Mutants of an antibody Fv designed against the flbA DEP domain

The target is the DEP domain of the developmental regulator flbA from Emericella nidulans.

Target sequence: GLVGVKMARERKVGDKICANTFTGKAAVDWLMDCSTTIEPRETVLIAELFVKYGLITVLQEDRSMPQVENSLVAFQPSKNAIYAITE

Starting Fv, numbered sequentially along each chain, with H: and L: marking heavy and light residues and target residues unprefixed: VH: QVQLVQSGAEVKKPGSSVKVSCKASGGTYDIVFISWVRQAPGQGLEYLGYIFTKYNVPNYNEKFKGRVTITADKSTSTAYMELSSLRSEDTAVYYCARADNRLRGPGPGKIVWGQGTMVTVSS VL: DVVMTQSPLSLPVTLGQPASISCRSSQSLLSDTGNNRLNWFQQRPGQSPRRLIYKASNRDSGVPDRFSGSGSGTDFTLKISRVEAEDVGVYYCMQNLDSPVTFGQGTKLEIK

Predicted starting complex, target first:
């Protein structure tokens, strides 16, 4: 599961301090360790499924990224996109 | 246990198109990535792109964008790579490959390769 | 694109002797999890490529222990402790940290 992803213990997201968050880039790196993919963008599509099915929740989007063509849902493999495991 | 069987060799003229098939057997085809790589004679390997078969979502190496089209047909467990506006430098063996995308155990699973399809472009 | 540079490009080796192949990347392949996204492939004459090493130093399933990988960041090495006749072929490094994946030029290993 997602237990092995690198998390920040505390992170400021907007006006709140949120516990146990991770970046979109950290999620992709973790998925690369857990699955056999040739191309790193393959793990982005797996992460998009995690967002679609509510396994992870978007806390902060990276507004510097352009709209991604062929994206299934709004997942960003970015150090500036912040996620948490859905409770 | 997954096997990938590709279509046979093709000889094409410059300016035409080629469509190579890659049929998967012995496994699930619903949630997989099929990647395409080529190798010109005496040269190294070059990545073309992939397709995510669940949603038929392709992704391409920008070097080939506009000339390569990758599709999939889930009903036949077959992926296709079509390269248009062929040039002599497109002469190569074209491979499909599938990575095991099951999240289990330590380390990644195996990569399964097709046998390769020789495409010769000559006038 | 990340440029992968191998040396040597041709490697004649006497049977039973060690072989060493170098691979350098134009940027660090170290991921945020501390793993290097560097792979080694073997292509025997007339065959499809076969992955030997993933994450710079991990042998893939079924790969003999005479193959080992090492290195970090931008510099990586594949070693064969004792070359056997079946090791003839071309060896490629490949990075899968950044899209698109890119390969080295290949090192052709031949028996003298």
């Amino acid at each position: 599961g997602l237990v092995g992803v690198k998390m920040a213990r505390e992170r400021k997201v907007g006006d709140k301090i949120c516990a146990n968050t991770f970046t979109g880039k950290a999620a992709v790196d973790w998925l690369m360790d857990c699955s056999t993919t040739i191309e790193p963008r393959e793990t982005v599509l797996i992460a998009e499924l995690f967002v679609k099915y509510g396994l992870i929740t978007v806390l902060q989007e990276d507004r510097s990224m352009p709209q991604v063509e062929n994206s299934l849902v709004a997942f960003q493999p970015s150090k500036n996109a912040i996620y948490a495991i859905t409770e | 246990q997954v096997q990938l069987v590709q279509s046979g060799a093709e000889v094409k003229k410059p300016g035409s198109s080629v469509k190579v098939s890659c049929k998967a057997s012995g496994g699930t085809y619903d949630i997989v990535f099929i990647s395409w790589v080529r190798q010109a004679p005496g040269q190294g390997l070059e990545y073309l792109g992939y397709i995510f078969t669940k949603y038929n979502v392709p992704n391409y190496n920008e070097k080939f964008k506009g000339r390569v089209t990758i599709t999939a047909d889930k009903s036949t467990s077959t992926a296709y790579m079509e390269l248009s506006s062929l040039r002599s430098e497109d002469t190569a063996v074209y491979y499909c490959a599938r990575a095991d995308n099951r999240l289990r155990g330590p380390g990644p699973g195996k990569i399964v390769w097709g046998q390769g399809t020789m495409v010769t472009v000559s006038s | 694109d990340v440029v992968m540079t191998q040396s040597p490009l041709s490697l004649p080796v006497t049977l039973g002797q060690p072989a060493s192949i170098s691979c350098r990347s134009s940027q660090s392949l170290l991921s945020d999890t501390g793993n290097n996204r560097l792979n080694w492939f073997q292509q025997r004459p007339g065959q499809s490529p076969r992955r030997l090493i993933y994450k710079a130093s991990n042998r893939d399933s079924g790969v003999p222990d005479r193959f080992s990988g090492s290195g970090s960041g931008t510099d990586f090495t594949l070693k064969i402790s004792r070359v056997e006749a079946e090791d003839v072929g071309v060896y490629y490094c490949m990075q899968n940290l950044d899209s698109p994946v890119t390969f080295g030029q290949g090192t052709k290993l031949e028996i003298k």

All structures and outcomes here are computational predictions, and no affinity has been measured.

The first mutant carries D to E at position H:100 and L to R at position L:97. In silico, its affinity probably declines relative to the starting design, which remains the template. The Fv adopts a different pose, in which H:E100 only grazes C34 and the backbone hydrogen bond between H:D100 and T36 is gone. Position L:97 brushes P40 with either side chain.

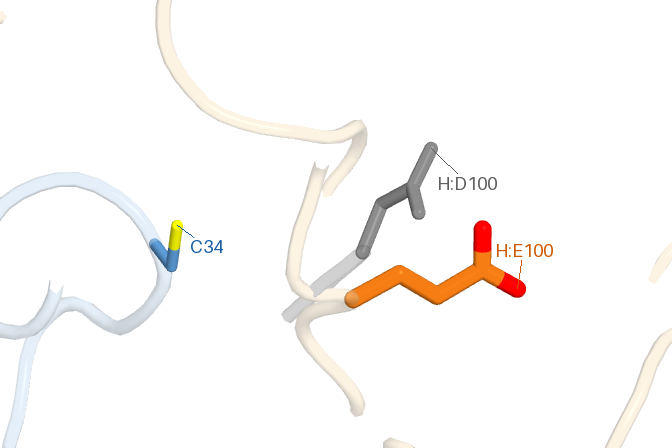
D to E at position H:100 near C34, with the old binder overlaid on the new pose, the old side chain gray, the new one orange and target residues blue. Here and below, any dashes link polar atoms that lie close in one sampled model; the text goes by what most predictions agree on, which may be fewer bonds.

Y to Q at position H:50 with D to Y at position L:32 is predicted to make a poorer binder than the template. H:Y50 lies against E39, R41, E42 and L45, whereas glutamine reaches only E42, hydrogen bonding to it as H:S35 ceases to. L:Y32 adds packing against K6, A26 and D29, which apparently cannot offset the loss of the broad ring at H:50.

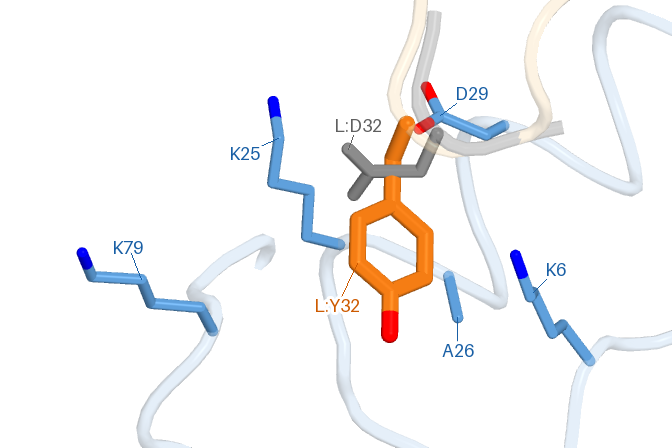
D to Y at position L:32, with K6, K25, A26, D29 and K79.

The Fv bearing Y to F at position H:55 and G to S at position H:107 is expected to bind better than the template, and replaces it. Without the hydroxyl, H:F55 stays against L49 but loses the hydrogen bond to K52 and the contact with L72. Neither residue at H:107 engages the target consistently, while L:V101 gains a backbone hydrogen bond to E39. These contacts do not clearly explain the improvement.

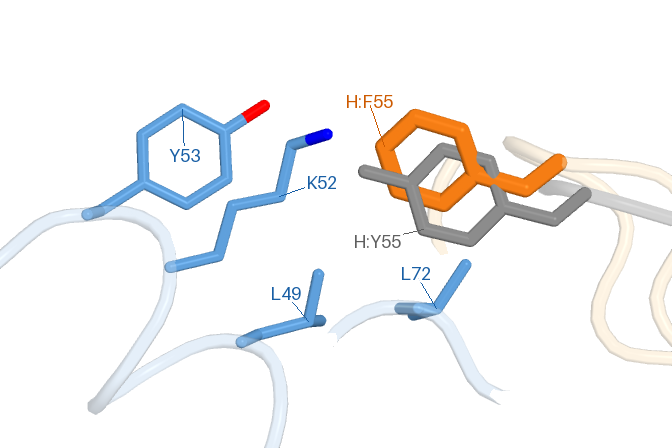
Y to F at position H:55, with L49, K52, Y53 and L72.

P to A at position H:58 with P to I at position H:106 leaves predicted binding about as it is, and neither is kept. Neither proline has a stable contact to lose, and H:I106 only skims D33. New contacts between H:K54 and Y53 may balance losses elsewhere, including the hydrogen bond from H:N59 to R41.

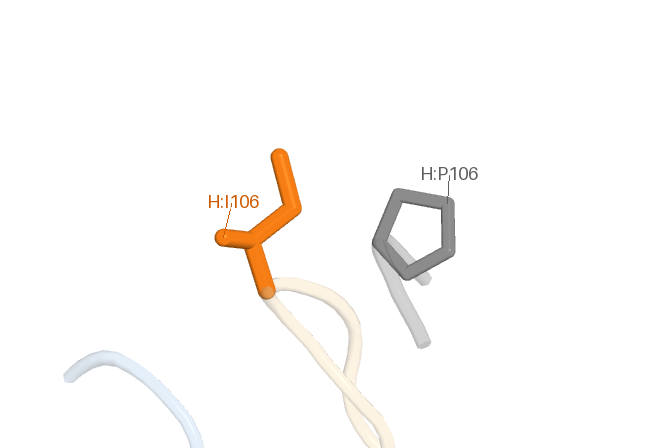
P to I at position H:106, with no target residue close enough to draw.

With V to A at position H:57 and G to Q at position H:109, computed affinity falls below the template's. The shorter alanine gives up the hydrophobic contact of H:V57 with L45. H:Q109 retains the backbone hydrogen bond to T36 and also rests against that residue. The cost may lie in uncovering L45, in restricting a flexible glycine position, or in both.

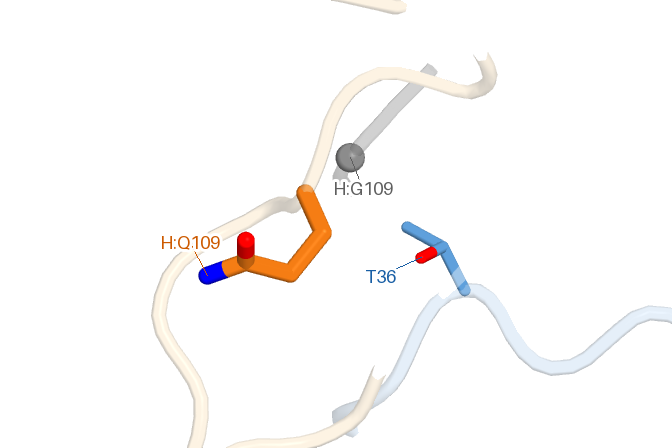
G to Q at position H:109, with T36.

Against the template, K to R at position L:55 with P to E at position L:100 is predicted to give a comparable binder, so the template stands. Arginine preserves the positive charge and, like lysine, lies against D33 and hydrogen bonds to its backbone. L:P100 has only a marginal contact with E39, so little seems to be lost when glutamate makes no steady one.

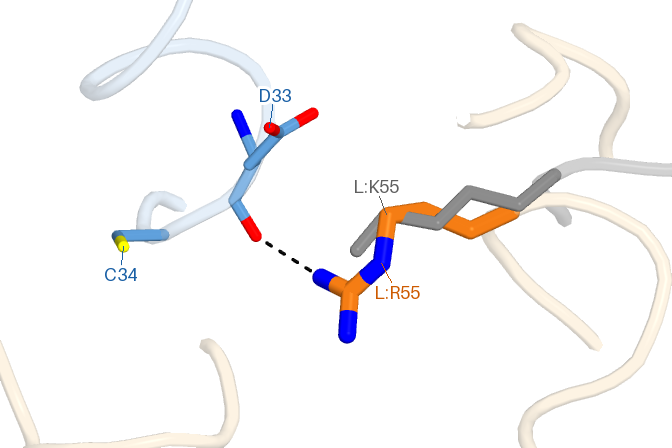
K to R at position L:55, with D33 and C34.

The mutant bearing Y to K at position H:50 and F to I at position H:52 is modelled to hold the target less well than the template. H:K50 forms a salt bridge with E42 and a hydrogen bond to the T37 backbone, but lacks the tyrosine's contacts with E39 and R41. H:I52 meets I46 instead of L45 and L49. The pose shifts and H:F33 leaves E42 and L45, suggesting that the new charge pair is a poor substitute for the packing along this helix.

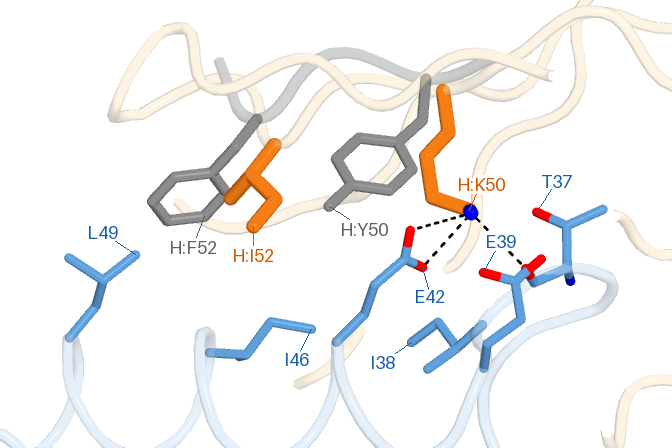
Y to K at position H:50 and F to I at position H:52, overlaid on the new pose, with T37, E39, E42, I46 and L49.

Introducing I to N at position H:111 and S to E at position L:99 greatly weakens predicted binding. In the template, H:I111 contacts T36 and I38, and L:S99 hydrogen bonds to E39 and R41. The mutant cannot be placed reliably, so its contacts are unknown. Plausibly, asparagine removes a hydrophobic support while glutamate brings a repelling charge toward E39.

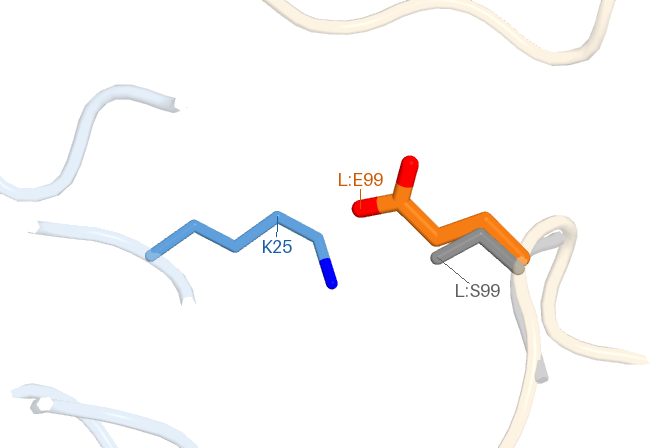
S to E at position L:99, overlaid on the new pose, with K25.

For G to Y at position H:109 with I to Y at position H:111, affinity in silico declines relative to the template. The tyrosines extend the original contacts with T36 and I38 across C34 to I38, hydrogen bonding to the target backbone. However, H:Y50 and H:N59 lose interactions with R41, and H:F52 leaves L45. Accommodating two large rings appears to disturb the neighboring interface.

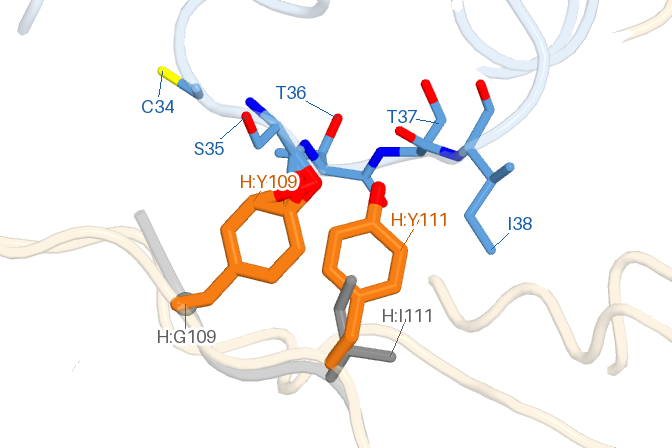
G to Y at position H:109 and I to Y at position H:111, overlaid on the new pose, with C34 through I38.

A to Y at position H:99 with G to S at position H:109 is predicted to yield a weaker binder than the template. H:Y99 keeps the alanine's contact with I38 and trades T36 for E42, while H:S109 adds hydrogen bonding to the S35 backbone. Elsewhere, the hydrogen bonds from H:N59 to R41 and from L:V101 to E39 disappear. Added bulk near this target loop may again come at the expense of other contacts.

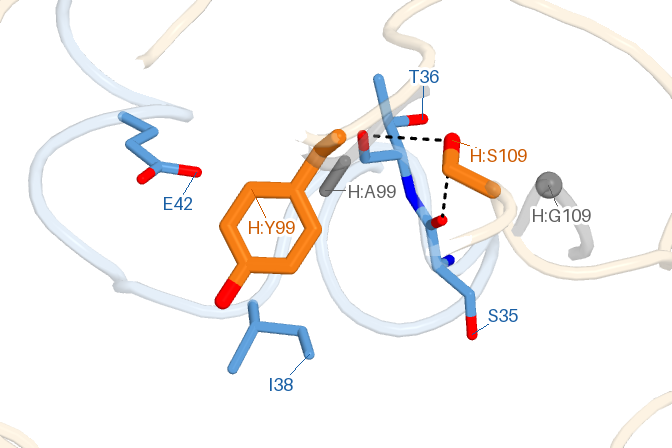
A to Y at position H:99 and G to S at position H:109, with S35, T36, I38 and E42.

The Fv carrying N to L at position H:101 and V to Y at position L:101 is expected to bind far worse than the template. Beforehand, H:N101 rests on I46 and the L:V101 backbone hydrogen bonds to E39. No dependable pose emerges for the mutant, so crowding by the larger tyrosine is only a possible cause.

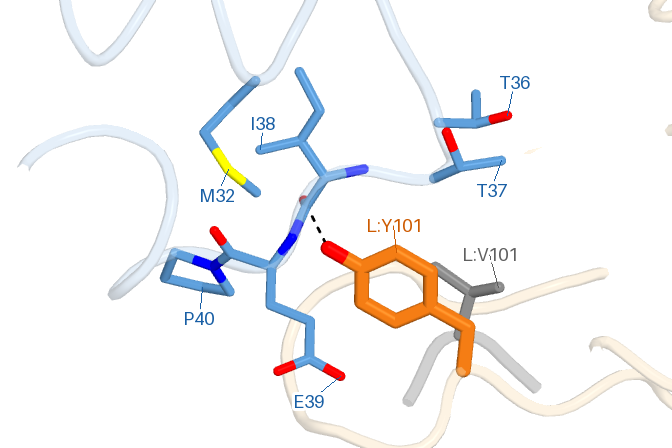
V to Y at position L:101, overlaid on the new pose, with M32 and T36 through P40.

F to L at position H:52 with L to D at position L:97 strengthens predicted binding, and this mutant becomes the template. The smaller H:L52 keeps L45 but releases L49, which H:I31 now contacts. L:D97 remains at the fringe of P40, while L:R37 exchanges a hydrogen bond to the D29 backbone for a salt bridge with that residue. Repacking and charge pairing may both help, but neither mutation can be credited alone.

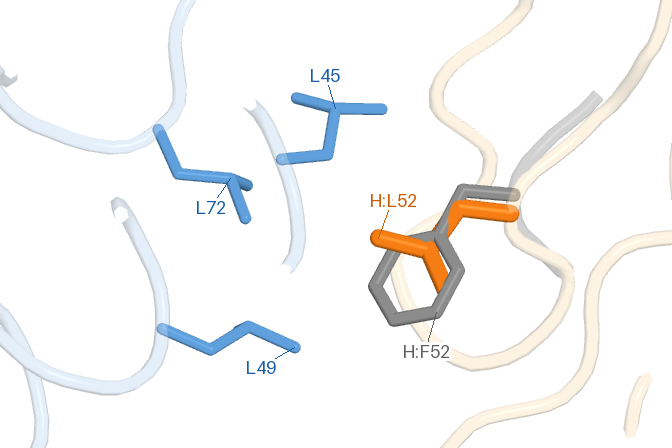
F to L at position H:52, with L45, L49 and L72.

With D to G at position H:100 and P to I at position H:106, computed affinity is on par with the template, which is retained. Position H:100 only grazes T36 before and after, and H:106 has no lasting contact in either form. Both seem peripheral in this pose, although L:V101 loses its backbone hydrogen bond to E39.

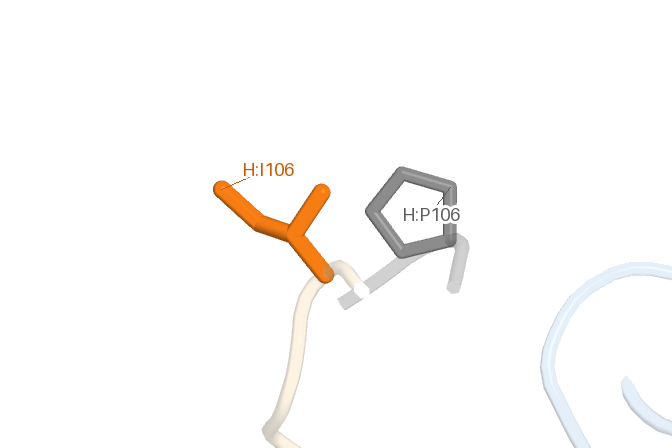
P to I at position H:106, overlaid on the new pose, with no target residue close enough to draw.

P to N at position H:108 with N to F at position L:96 is predicted to leave an essentially unchanged binder, and is not carried forward. Position H:108 stays at the edge of T36. At L:96, a hydrogen bond to the T37 backbone gives way to hydrophobic contact with M32. R41 loses H:N59 but gains a hydrogen bond from H:Y50 to its backbone, so the exchanges may roughly cancel.

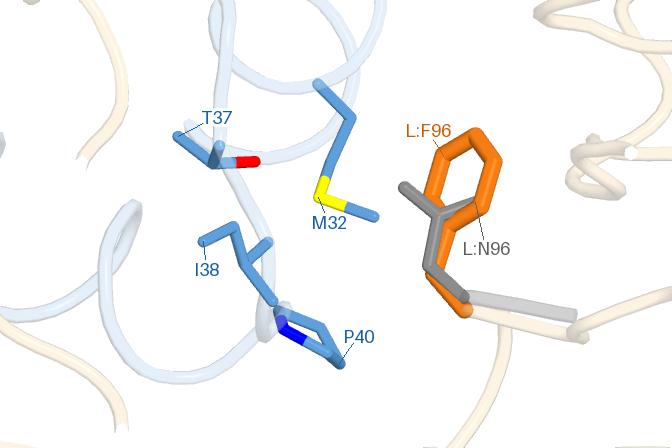
N to F at position L:96, with M32, T37, I38 and P40.

The mutant bearing F to L at position H:33 and K to H at position H:110 is modelled to bind far less well than the template. H:F33 spans E42, L45 and I46, whereas leucine reaches only E42, and H:Y50 also loses E42 and L45. Position H:110 scarcely meets T36 in either form, making the missing ring the likelier cause, though it is not tested alone.

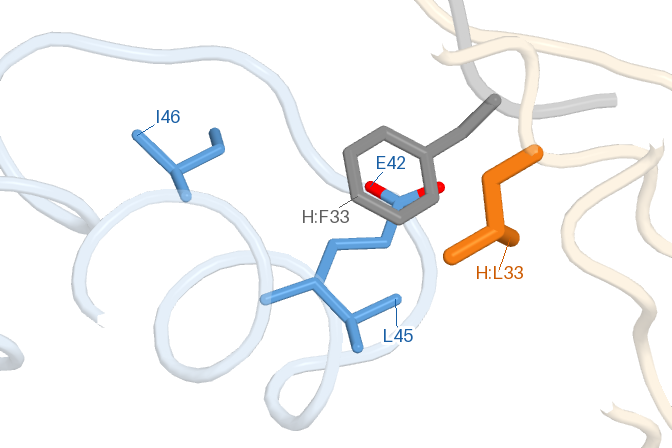
F to L at position H:33, with E42, L45 and I46.

G to E at position H:105 with P to I at position H:106 strengthens predicted binding over the template, and both are kept. Where proline had no stable contact, H:I106 nestles among W30, L31, C34, S35 and F50, a largely hydrophobic patch suited to its branched side chain. H:L103 also gains L49 and Y53. H:E105 loses the glycine's slight touch on C34 and has no steady partner. Because the same isoleucine gave no predicted gain in two earlier pairings, the glutamate may act by reshaping the loop.

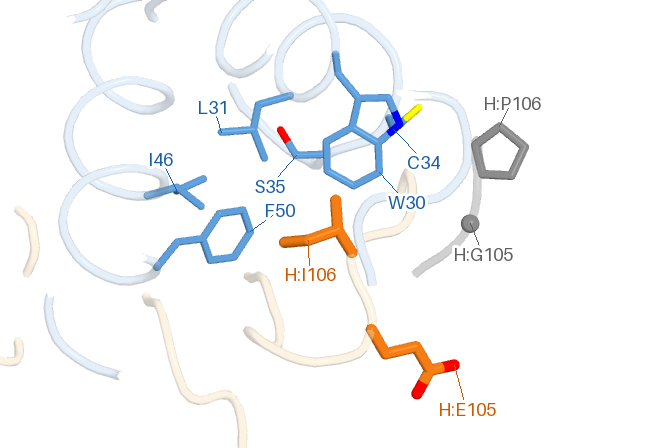
G to E at position H:105 and P to I at position H:106, overlaid on the new pose, with W30, L31, C34, S35, I46 and F50.

This mutant is the best design overall, with a confidently modelled interface and far better predicted binding than the start. It carries H:L52, H:F55, H:E105, H:I106, H:S107 and L:D97.

Final sequence: VH: QVQLVQSGAEVKKPGSSVKVSCKASGGTYDIVFISWVRQAPGQGLEYLGYILTKFNVPNYNEKFKGRVTITADKSTSTAYMELSSLRSEDTAVYYCARADNRLREISPGKIVWGQGTMVTVSS VL: DVVMTQSPLSLPVTLGQPASISCRSSQSLLSDTGNNRLNWFQQRPGQSPRRLIYKASNRDSGVPDRFSGSGSGTDFTLKISRVEAEDVGVYYCMQNDDSPVTFGQGTKLEIK

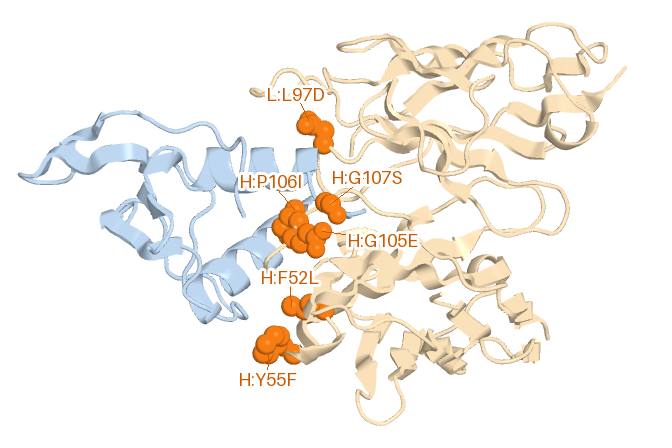
The final complex, with the target pale blue, the binder pale orange and side chains that differ from the start as orange spheres.

The predictions favor a binder that covers the target helix around E42, L45, I46 and L49, with aromatic rings at H:33 and H:50 and hydrophobic side chains at H:31, H:52, H:55 and H:57. They also favor aliphatic residues at H:103 and H:106, provided the loop presents them to the surface around F50. Along T36 to I38, the preferred arrangement has small residues at H:99 and H:109 and isoleucine at H:111.

The favored polar contacts place L:R37 against the acidic D29 and D33, with L:T33, L:N35 and a basic residue at L:55 also engaging D33. Short, neutral side chains supply further hydrogen bonds, from L:S99 to E39 and R41, from H:N59 to R41 and from H:S35 to E42.

The predictions disfavor removing the rings at H:33 or H:50, enlarging H:99, H:109 or L:101, putting asparagine or tyrosine at H:111, and placing an acid at L:99, although each of these is inferred from paired mutations. In the models, new local contacts often fail to help when they come at the expense of those with R41, E42 and L45.